Mutating a nanobody against a BrnT family toxin

The nanobody covers a surface of a bacterial BrnT family toxin where a short helix leads through a loop into an exposed beta strand. Neighbouring strands and loops complete the site, which mixes hydrophobic side chains, acidic residues and accessible backbone.

Target sequence: MKPPRQIFEFDAAKAASNLEKHGVSFAEAMTVFDDALSSTLPDDQRSNDELRFITVGMSSRQRLLFVVYTDTVSSIRIIGARLATATERKQYEET

Starting nanobody (VHH): EVQLVESGGGLVQAGGSLRLSCAASGFTDTKPVFTWYRQAPGKEREWVAAISYNGIASYADSVKGRFTISRDNSKNTVYLQMNSLKPEDTAVYYCNVKGNEGGRGLVSYWGQGTQVTVSS

Predicted starting complex, target first:
Amino acid sequence: MKPPRQIFEFDAAKAASNLEKHGVSFAEAMTVFDDALSSTLPDDQRSNDELRFITVGMSSRQRLLFVVYTDTVSSIRIIGARLATATERKQYEET
Amino acid sequence: EVQLVESGGGLVQAGGSLRLSCAASGFTDTKPVFTWYRQAPGKEREWVAAISYNGIASYADSVKGRFTISRDNSKNTVYLQMNSLKPEDTAVYYCNVKGNEGGRGLVSYWGQGTQVTVSS
């Protein structure tokens, strides 16, 4: 059994703000999900009705990114993306 | 083929405890997140607790302090220890795994669920 392919969505204003603030486009952020070595974690910093996830992975531009998203029924909604910190890079490399 | 099998559900009295298990097989990602969800009759499925491959856990507000999610050292079984159970915890509990399957994007798999019934 193979799940259907995920569809990405995002708020255009949030994407523009993220690019200005962090130098990371959401188009680049989506490419981390093609990294076979990527990791997925729950976002423990917010307690609410919606679970957020973090994926740390290498982008198509060869940058290690920290991508925050929610998983709706049929899609992935990207909320934010930035370069990984040194600590996050260490965790990624510890595979 | 990926399979998730939940077990450990049953009938317990309010204030009691129950331990759910989720055994995963066939999933090739070594860094997934596992999430327990639940669905009560007439309600939408809601998340309960999640745990990453390296043990980072998160909990919904309604269960914090009462439920504990954990992983087996073998890394392919996830548990939900449910203490101080309330009738409001009555639901079918589902295990979900999310992660990268061989670099082919984010994938998500569900188990068939296990019934938990808490009587007053």

All structures and outcomes here come from computational prediction, and none has been checked by experiment. Residues are numbered sequentially along each chain, without an antibody numbering scheme.

At the start, binder Lys31 and Val33 in CDR1 lie along the target strand from Ser39 to Pro42, and CDR2 covers target Leu41, Pro42 and Asp44. CDR3 reaches from target Phe33 in the helix to Phe53, Tyr69, Asp71 and Ile76 on the strands. Every mutation is in the binder, and each mutant is built on and compared with the template, the best design so far.

The mutant p.Ser58Ile/p.Leu106Ile outperforms the starting design in silico and becomes the template. In CDR2, Ile58 gives up serine's hydrogen bond to target Asp44 but still rests against that residue and Pro42. In CDR3, Ile106 keeps target Phe33 and Ile76, loses Tyr69 and adds a backbone hydrogen bond to Gln6. A hydrophobic side chain may suit the target proline, though neither mutation can be credited alone.

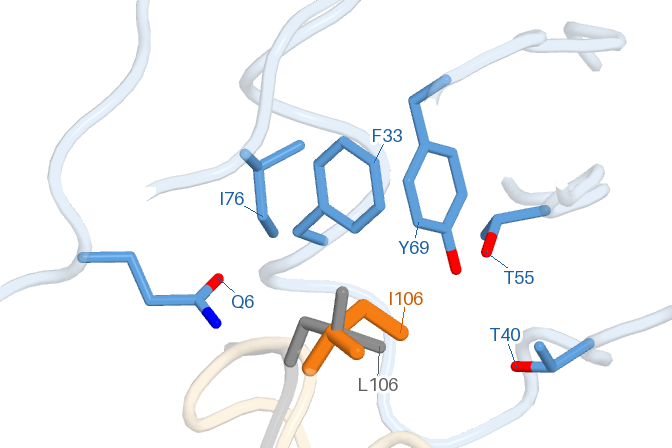
The p.Leu106Ile site near target Gln6, Phe33, Tyr69 and Ile76, with the old side chain gray, the new one orange and target residues blue. Dashes in these pictures mark polar contacts in a single prediction; the discussion ignores those that don't recur across predictions.

With p.Val33Tyr/p.Ile58Arg, the design underperforms in silico. Binder Tyr33 gains a hydrogen bond to target Asp71 but leaves Pro42, while binder Arg58 bonds to the backbone of target Asp43. The nanobody shifts, and its Lys31 loses hydrogen bonds to the target backbone at Leu37, Thr40 and Tyr92. The new bonds apparently do not make up for a displaced CDR1.

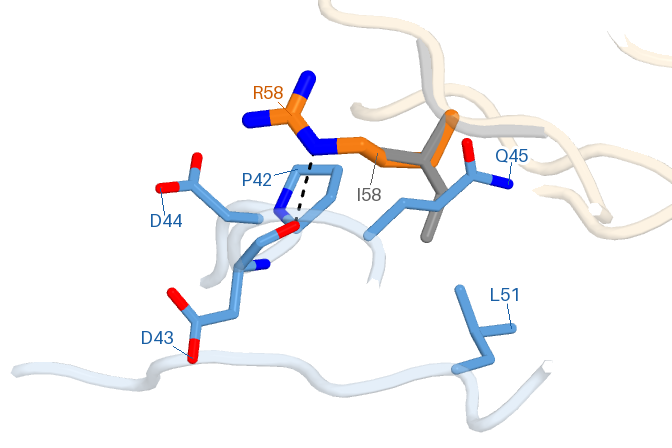
The p.Ile58Arg site near target Pro42, Asp43 and Asp44, with the old binder laid onto the new pose.

Next, p.Pro32Tyr/p.Ile58Leu underperforms the template in silico. Position 32 in CDR1 only grazes target Thr40 with either side chain. Binder Leu58 retains target Pro42 and Asp44 and adds Asp43, so the contacts offer no clear explanation.

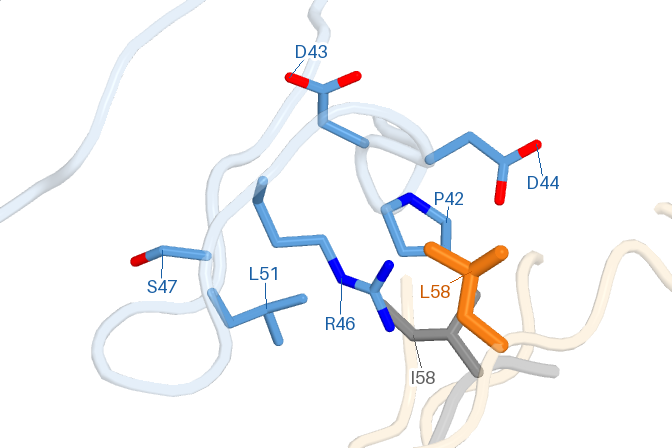
The p.Ile58Leu site beside target Pro42, Asp43 and Asp44.

The single mutation p.Lys98Leu outperforms in silico and is carried forward. Lys98 in CDR3 lies against target Phe53 and forms a salt bridge with Asp71. Leucine sacrifices that bridge but touches both residues and also target Tyr69. This aromatic patch seems to reward hydrophobic packing over a charge pair, whose partners must shed water to meet.

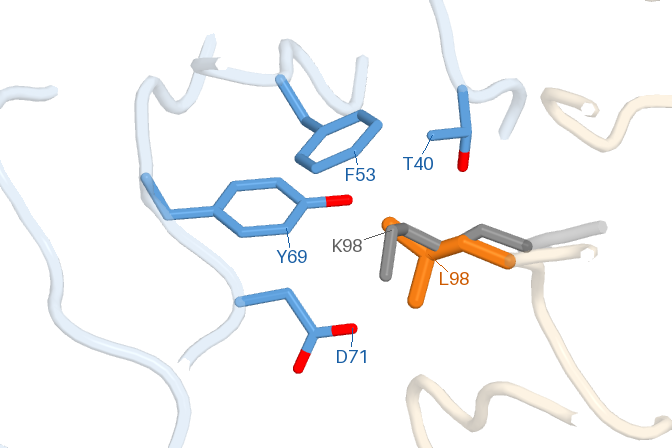
The p.Lys98Leu site among target Thr40, Phe53, Tyr69 and Asp71.

In silico, p.Gly103Arg/p.Tyr109Leu underperforms the new template. Neither new CDR3 side chain finds a lasting partner, and the contact of binder Tyr109 with target Pro3 disappears. The backbone hydrogen bond to target Phe33 passes from binder Gly105 to Ile106, which loses target Ile76. Lost packing is a plausible cause.

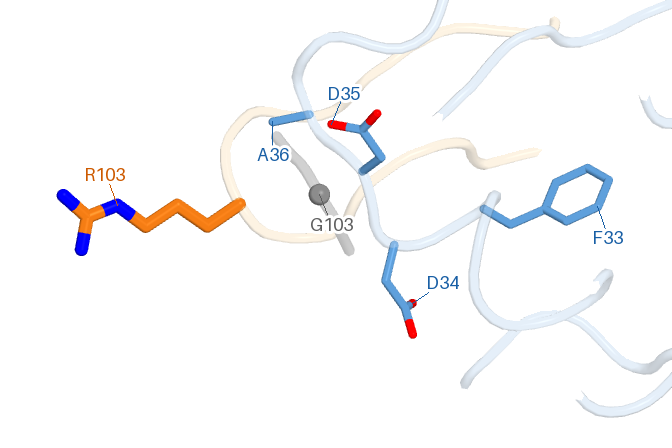
The p.Gly103Arg site with target Phe33, Asp34, Asp35 and Ala36.

Combining p.Ser52Gly/p.Gly105Pro gives a mutant that underperforms in silico. Removing the Ser52 side chain in CDR2 loosens its contact with target Leu41. Binder Pro105 loses glycine's backbone hydrogen bond to target Phe33, perhaps because proline has no amide hydrogen and restricts the loop's shape. Either loss could matter.

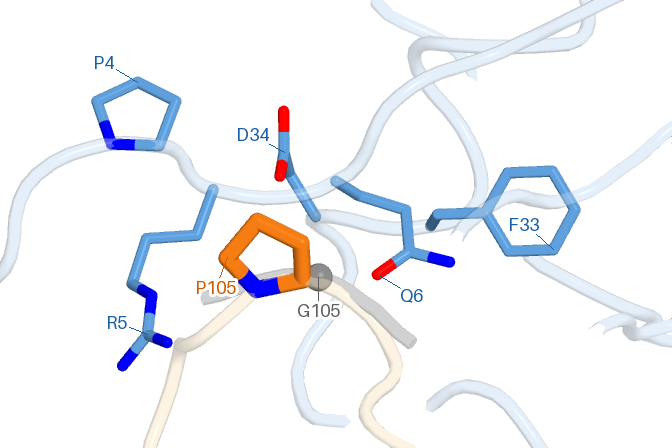
The p.Gly105Pro site near target Gln6, Phe33 and Asp34.

The pair p.Ser52Leu/p.Ile58His underperforms by a wide margin in silico. Binder Leu52 reaches target Pro42 as well as Leu41, but binder His58 keeps only Pro42, whereas isoleucine in this template also meets target Asp44 and Leu51. Binder Lys31 also lets go of target Leu37 and Ser39, suggesting that the CDR2 changes disturb the fit along the strand.

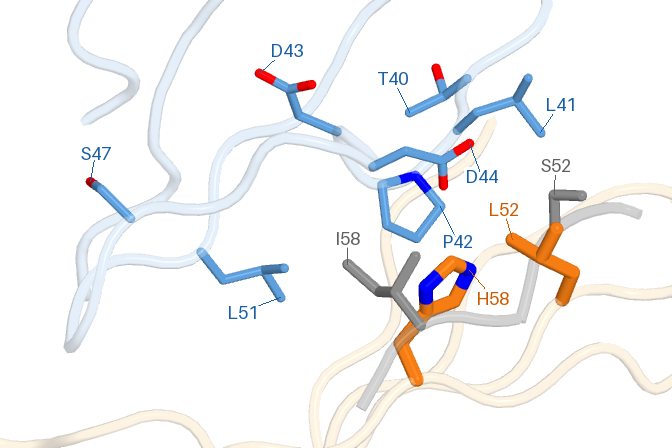
The p.Ser52Leu/p.Ile58His sites with target Leu41, Pro42, Asp44 and Leu51.

The mutant p.Ile58Leu/p.Leu98Tyr underperforms in silico. Binder Leu58 trades target Leu51 for Asp43, a less natural partner for a hydrocarbon. Binder Tyr98 keeps leucine's partners and adds target Thr40 and a hydrogen bond to Asp71, yet binder Gly105 loses its bond to target Phe33. The larger ring may gain local contacts at a cost elsewhere in CDR3.

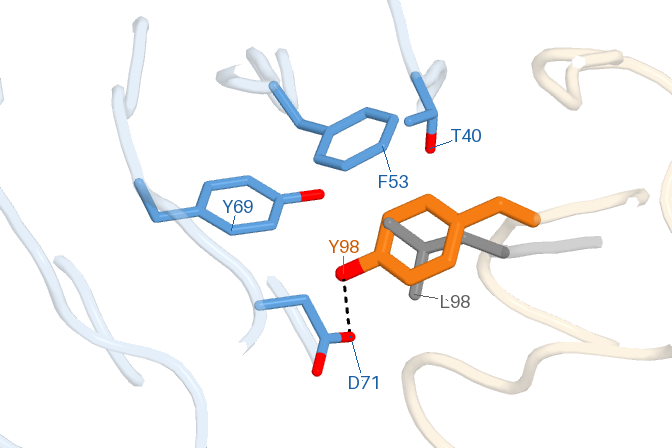
The p.Leu98Tyr site among target Thr40, Phe53, Tyr69 and Asp71.

With p.Asn100His/p.Gly105Tyr in CDR3, the design greatly underperforms in silico. Binder His100 preserves asparagine's hydrogen bonds to target Ser38 and the backbone of Phe33 and Asp35. Binder Tyr105 leans on target Arg5 and forfeits the backbone bond to Phe33. This points toward position 105, although histidine may carry a cost of its own.

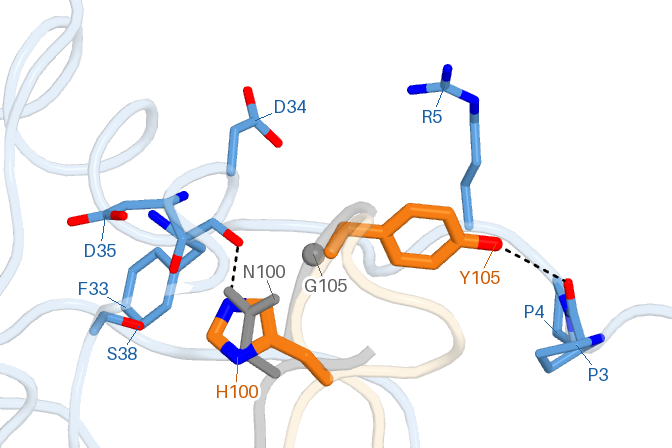
The p.Asn100His/p.Gly105Tyr sites near target Arg5, Phe33, Asp35 and Ser38.

For p.Val33Ile/p.Gly105Ser, the result in silico is roughly a tie, and the template stays. Binder Ile33 meets target Thr40, Leu41, Pro42 and Phe53 just as valine does, and binder Ser105 keeps the backbone bond to target Phe33. Both positions appear to tolerate a modest increase in size.

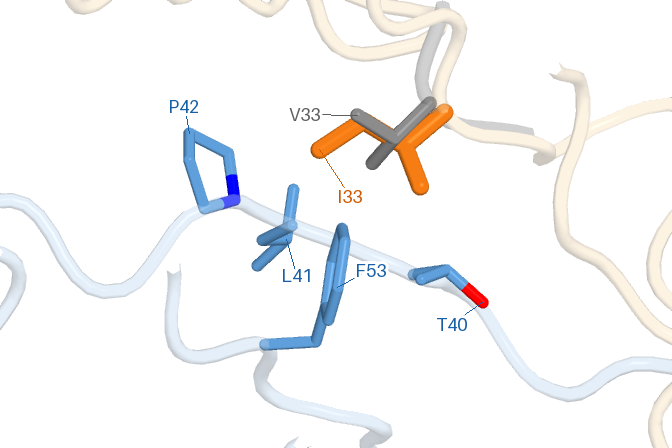
The p.Val33Ile site against target Thr40, Leu41, Pro42 and Phe53.

The mutant p.Lys31His/p.Ser108Ile underperforms heavily in silico. Binder Lys31 hydrogen-bonds to target Leu37, Thr40 and Thr95 and lies against Ser39, whereas histidine only brushes the surface. In CDR3, Ile108 replaces a hydrogen bond to target Asp71 with simple packing, and binder Asn100 loses its bond to target Phe33. Losing polar anchors in both loops probably explains the drop.

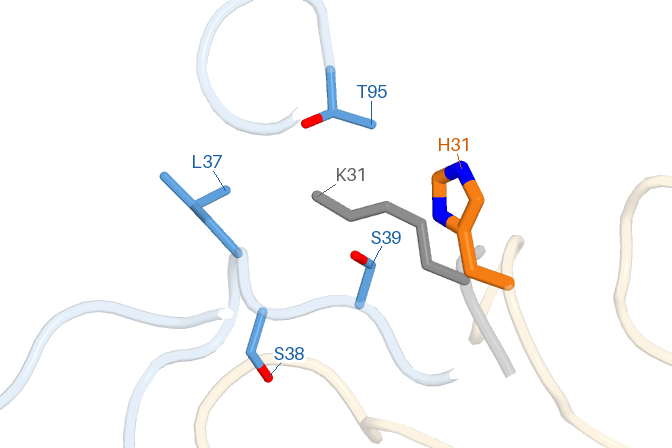
The p.Lys31His site near target Leu37, Ser38, Ser39 and Thr95.

In silico, p.Leu98Lys/p.Arg104Leu strongly underperforms the template. Binder Lys98 regains the salt bridge to target Asp71 and loses Tyr69. In CDR3, Leu104 removes a positive charge near target Lys2 and touches Pro3, while binder Gly105 loses its bond to target Phe33. The result agrees with the earlier preference for leucine at 98, though position 104 may add to the loss.

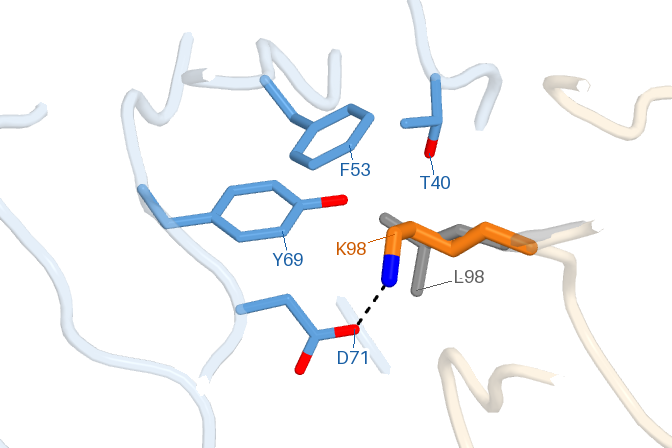
The p.Leu98Lys site among target Thr40, Phe53, Tyr69 and Asp71.

Introducing p.Tyr53Asn/p.Gly105Phe makes the design underperform in silico. Tyr53 in CDR2 covers target Ser39 and Leu41, which the shorter asparagine fails to hold. Binder Phe105, like tyrosine before it, meets target Arg5 and loses the bond to Phe33. Both changes plausibly contribute.

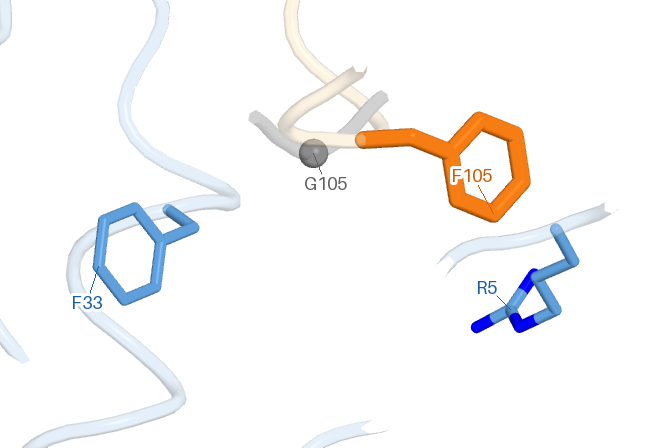
The p.Gly105Phe site with target Arg5 and Phe33.

The pair p.Ser52Arg/p.Val107Pro underperforms sharply in silico. Binder Arg52 adds contact with target Pro42, and Pro107 in CDR3 settles against target Gln6, Phe33 and Ile76, where valine hardly engages. As with leucine at 52, however, binder Lys31 loses target Leu37 and Ser39. The added contacts may come at the expense of CDR1's placement.

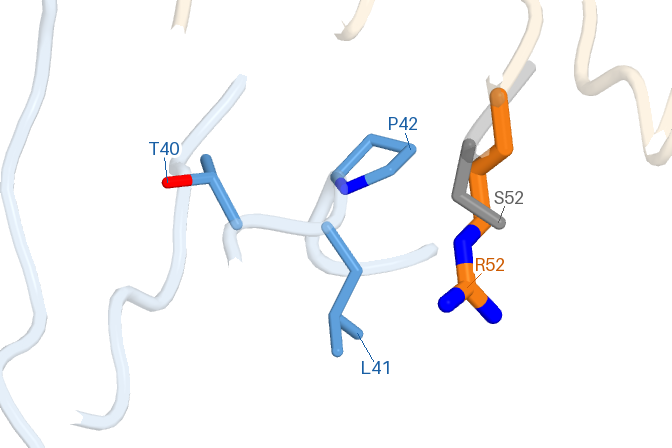
The p.Ser52Arg site beside target Thr40, Leu41 and Pro42.

On its own, p.Ser52Val underperforms in silico. Valine touches target Pro42 in addition to Leu41, but binder Lys31 again loses target Leu37 and Ser39, and binder Val33 leaves target Leu41. This isolates position 52. Since valine, leucine and arginine all accompany the same disturbance, bulk here probably pushes CDR1 out of place.

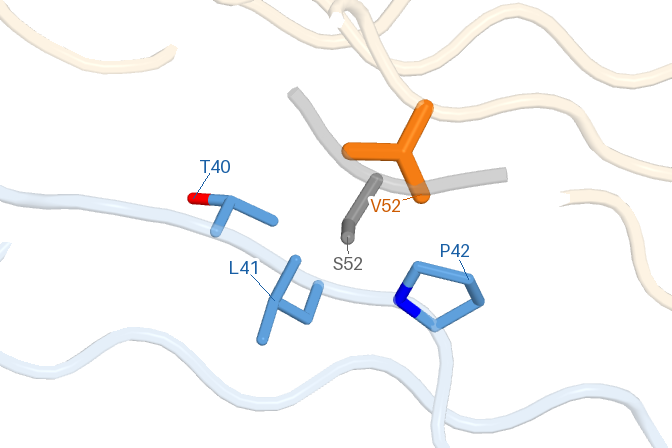
The p.Ser52Val site beside target Thr40, Leu41 and Pro42.

With p.Asn54Val/p.Leu98Tyr, the mutant underperforms in silico by a large margin. Asn54 in CDR2 only skims target Leu41, and valine makes no stable contact. Binder Tyr98 again adds target Thr40 and a bond to Asp71, while binder Gly105 again loses target Phe33. The repetition suggests that tyrosine strains CDR3, but the contacts do not explain why this drop is larger.

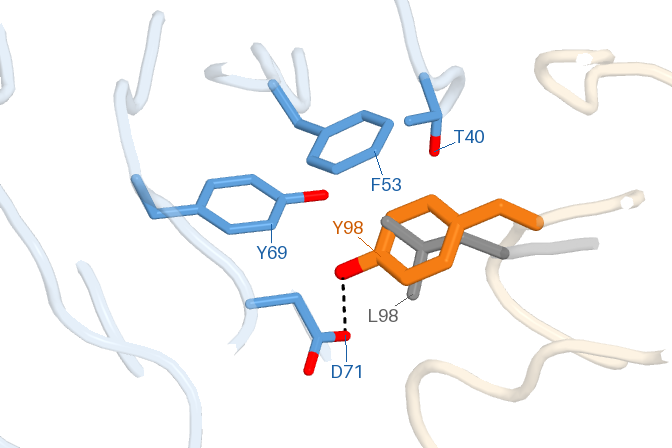
The p.Leu98Tyr site with target Thr40, Phe53, Tyr69 and Asp71.

The CDR3 mutant p.Glu101Leu/p.Ile106Leu outperforms in silico and becomes the template. Binder position 101 has no steady partner before or after. The restored Leu106 keeps target Phe33 and Ile76, regains Tyr69 and forms a backbone hydrogen bond with Phe33. In the binder framework, Asp61 gains a salt bridge to target Arg46, although binder Lys64 brings a like charge close. Leucine may fill the hydrophobic patch better, but its effect cannot be separated from that of replacing Glu101.

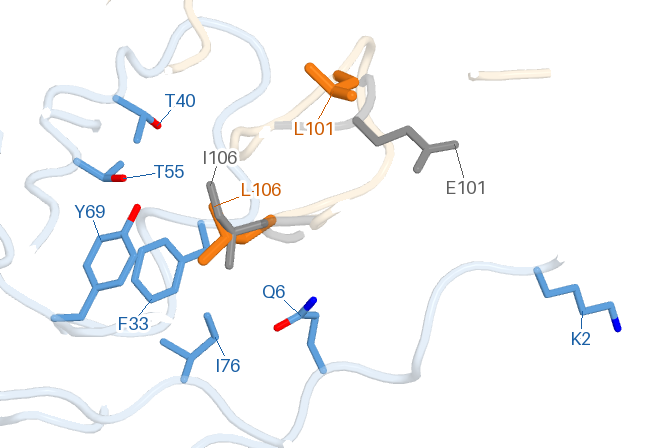
The p.Glu101Leu/p.Ile106Leu sites, with target Phe33, Tyr69 and Ile76.

The mutation p.Asp29Ser performs about level with the template in silico and is not kept. Neither side chain at this CDR1 position holds on to the target. Binder Lys31 gains hydrogen bonds to the backbone of target Tyr92 and Glu94, without evident benefit.

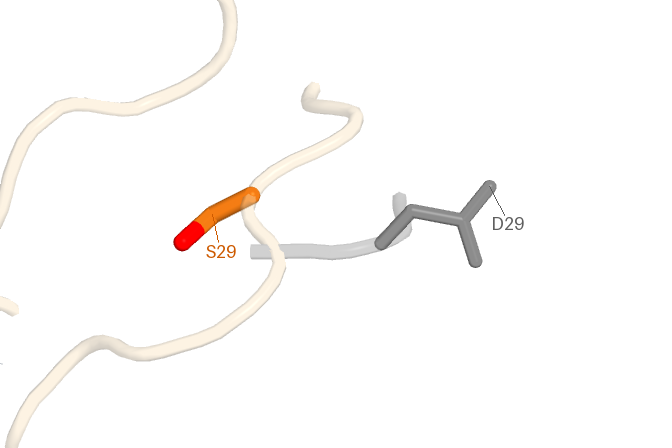
The p.Asp29Ser site, with the old binder laid onto the new pose and no target residue close enough to draw.

The best design overall is p.Ser58Ile/p.Lys98Leu/p.Glu101Leu, with position 106 back at its original leucine. It far outperforms the starting nanobody in silico, and its interface is predicted with confidence.

Final sequence: EVQLVESGGGLVQAGGSLRLSCAASGFTDTKPVFTWYRQAPGKEREWVAAISYNGIAIYADSVKGRFTISRDNSKNTVYLQMNSLKPEDTAVYYCNVLGNLGGRGLVSYWGQGTQVTVSS

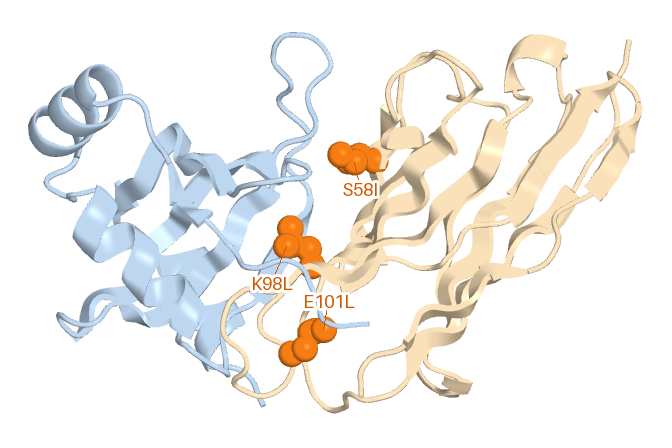
The whole final complex, with the target pale blue, the binder pale orange and the side chains that differ from the start as orange spheres.

Against this target, the predictions favor medium-sized aliphatic side chains on the hydrophobic patches. The clearest case is binder Leu98 against target Phe53 and Tyr69. Binder Leu106 against target Phe33, Tyr69 and Ile76, and binder Ile58 against target Pro42 and Leu51, fit the same pattern, though their support comes from paired mutations.

The favored designs also hydrogen-bond to exposed target backbone, with binder Lys31 pairing with target Thr40, Asn100 of the binder with target Phe33 and Asp35, and the CDR3 backbone at 105 or 106 with target Phe33. Around these anchors, the binder keeps valine or isoleucine at 33, serine at 52, tyrosine at 53, glycine or serine at 105, and Ser108 facing target Asp71.

The predictions argue against bulk at binder position 52 and lysine at 98, and less certainly against tyrosine at 98, histidine at 31, and proline or aromatic rings at 105. They generally disfavor an extra local contact when it comes with a looser hold on the target's exposed strand or the backbone of its Phe33.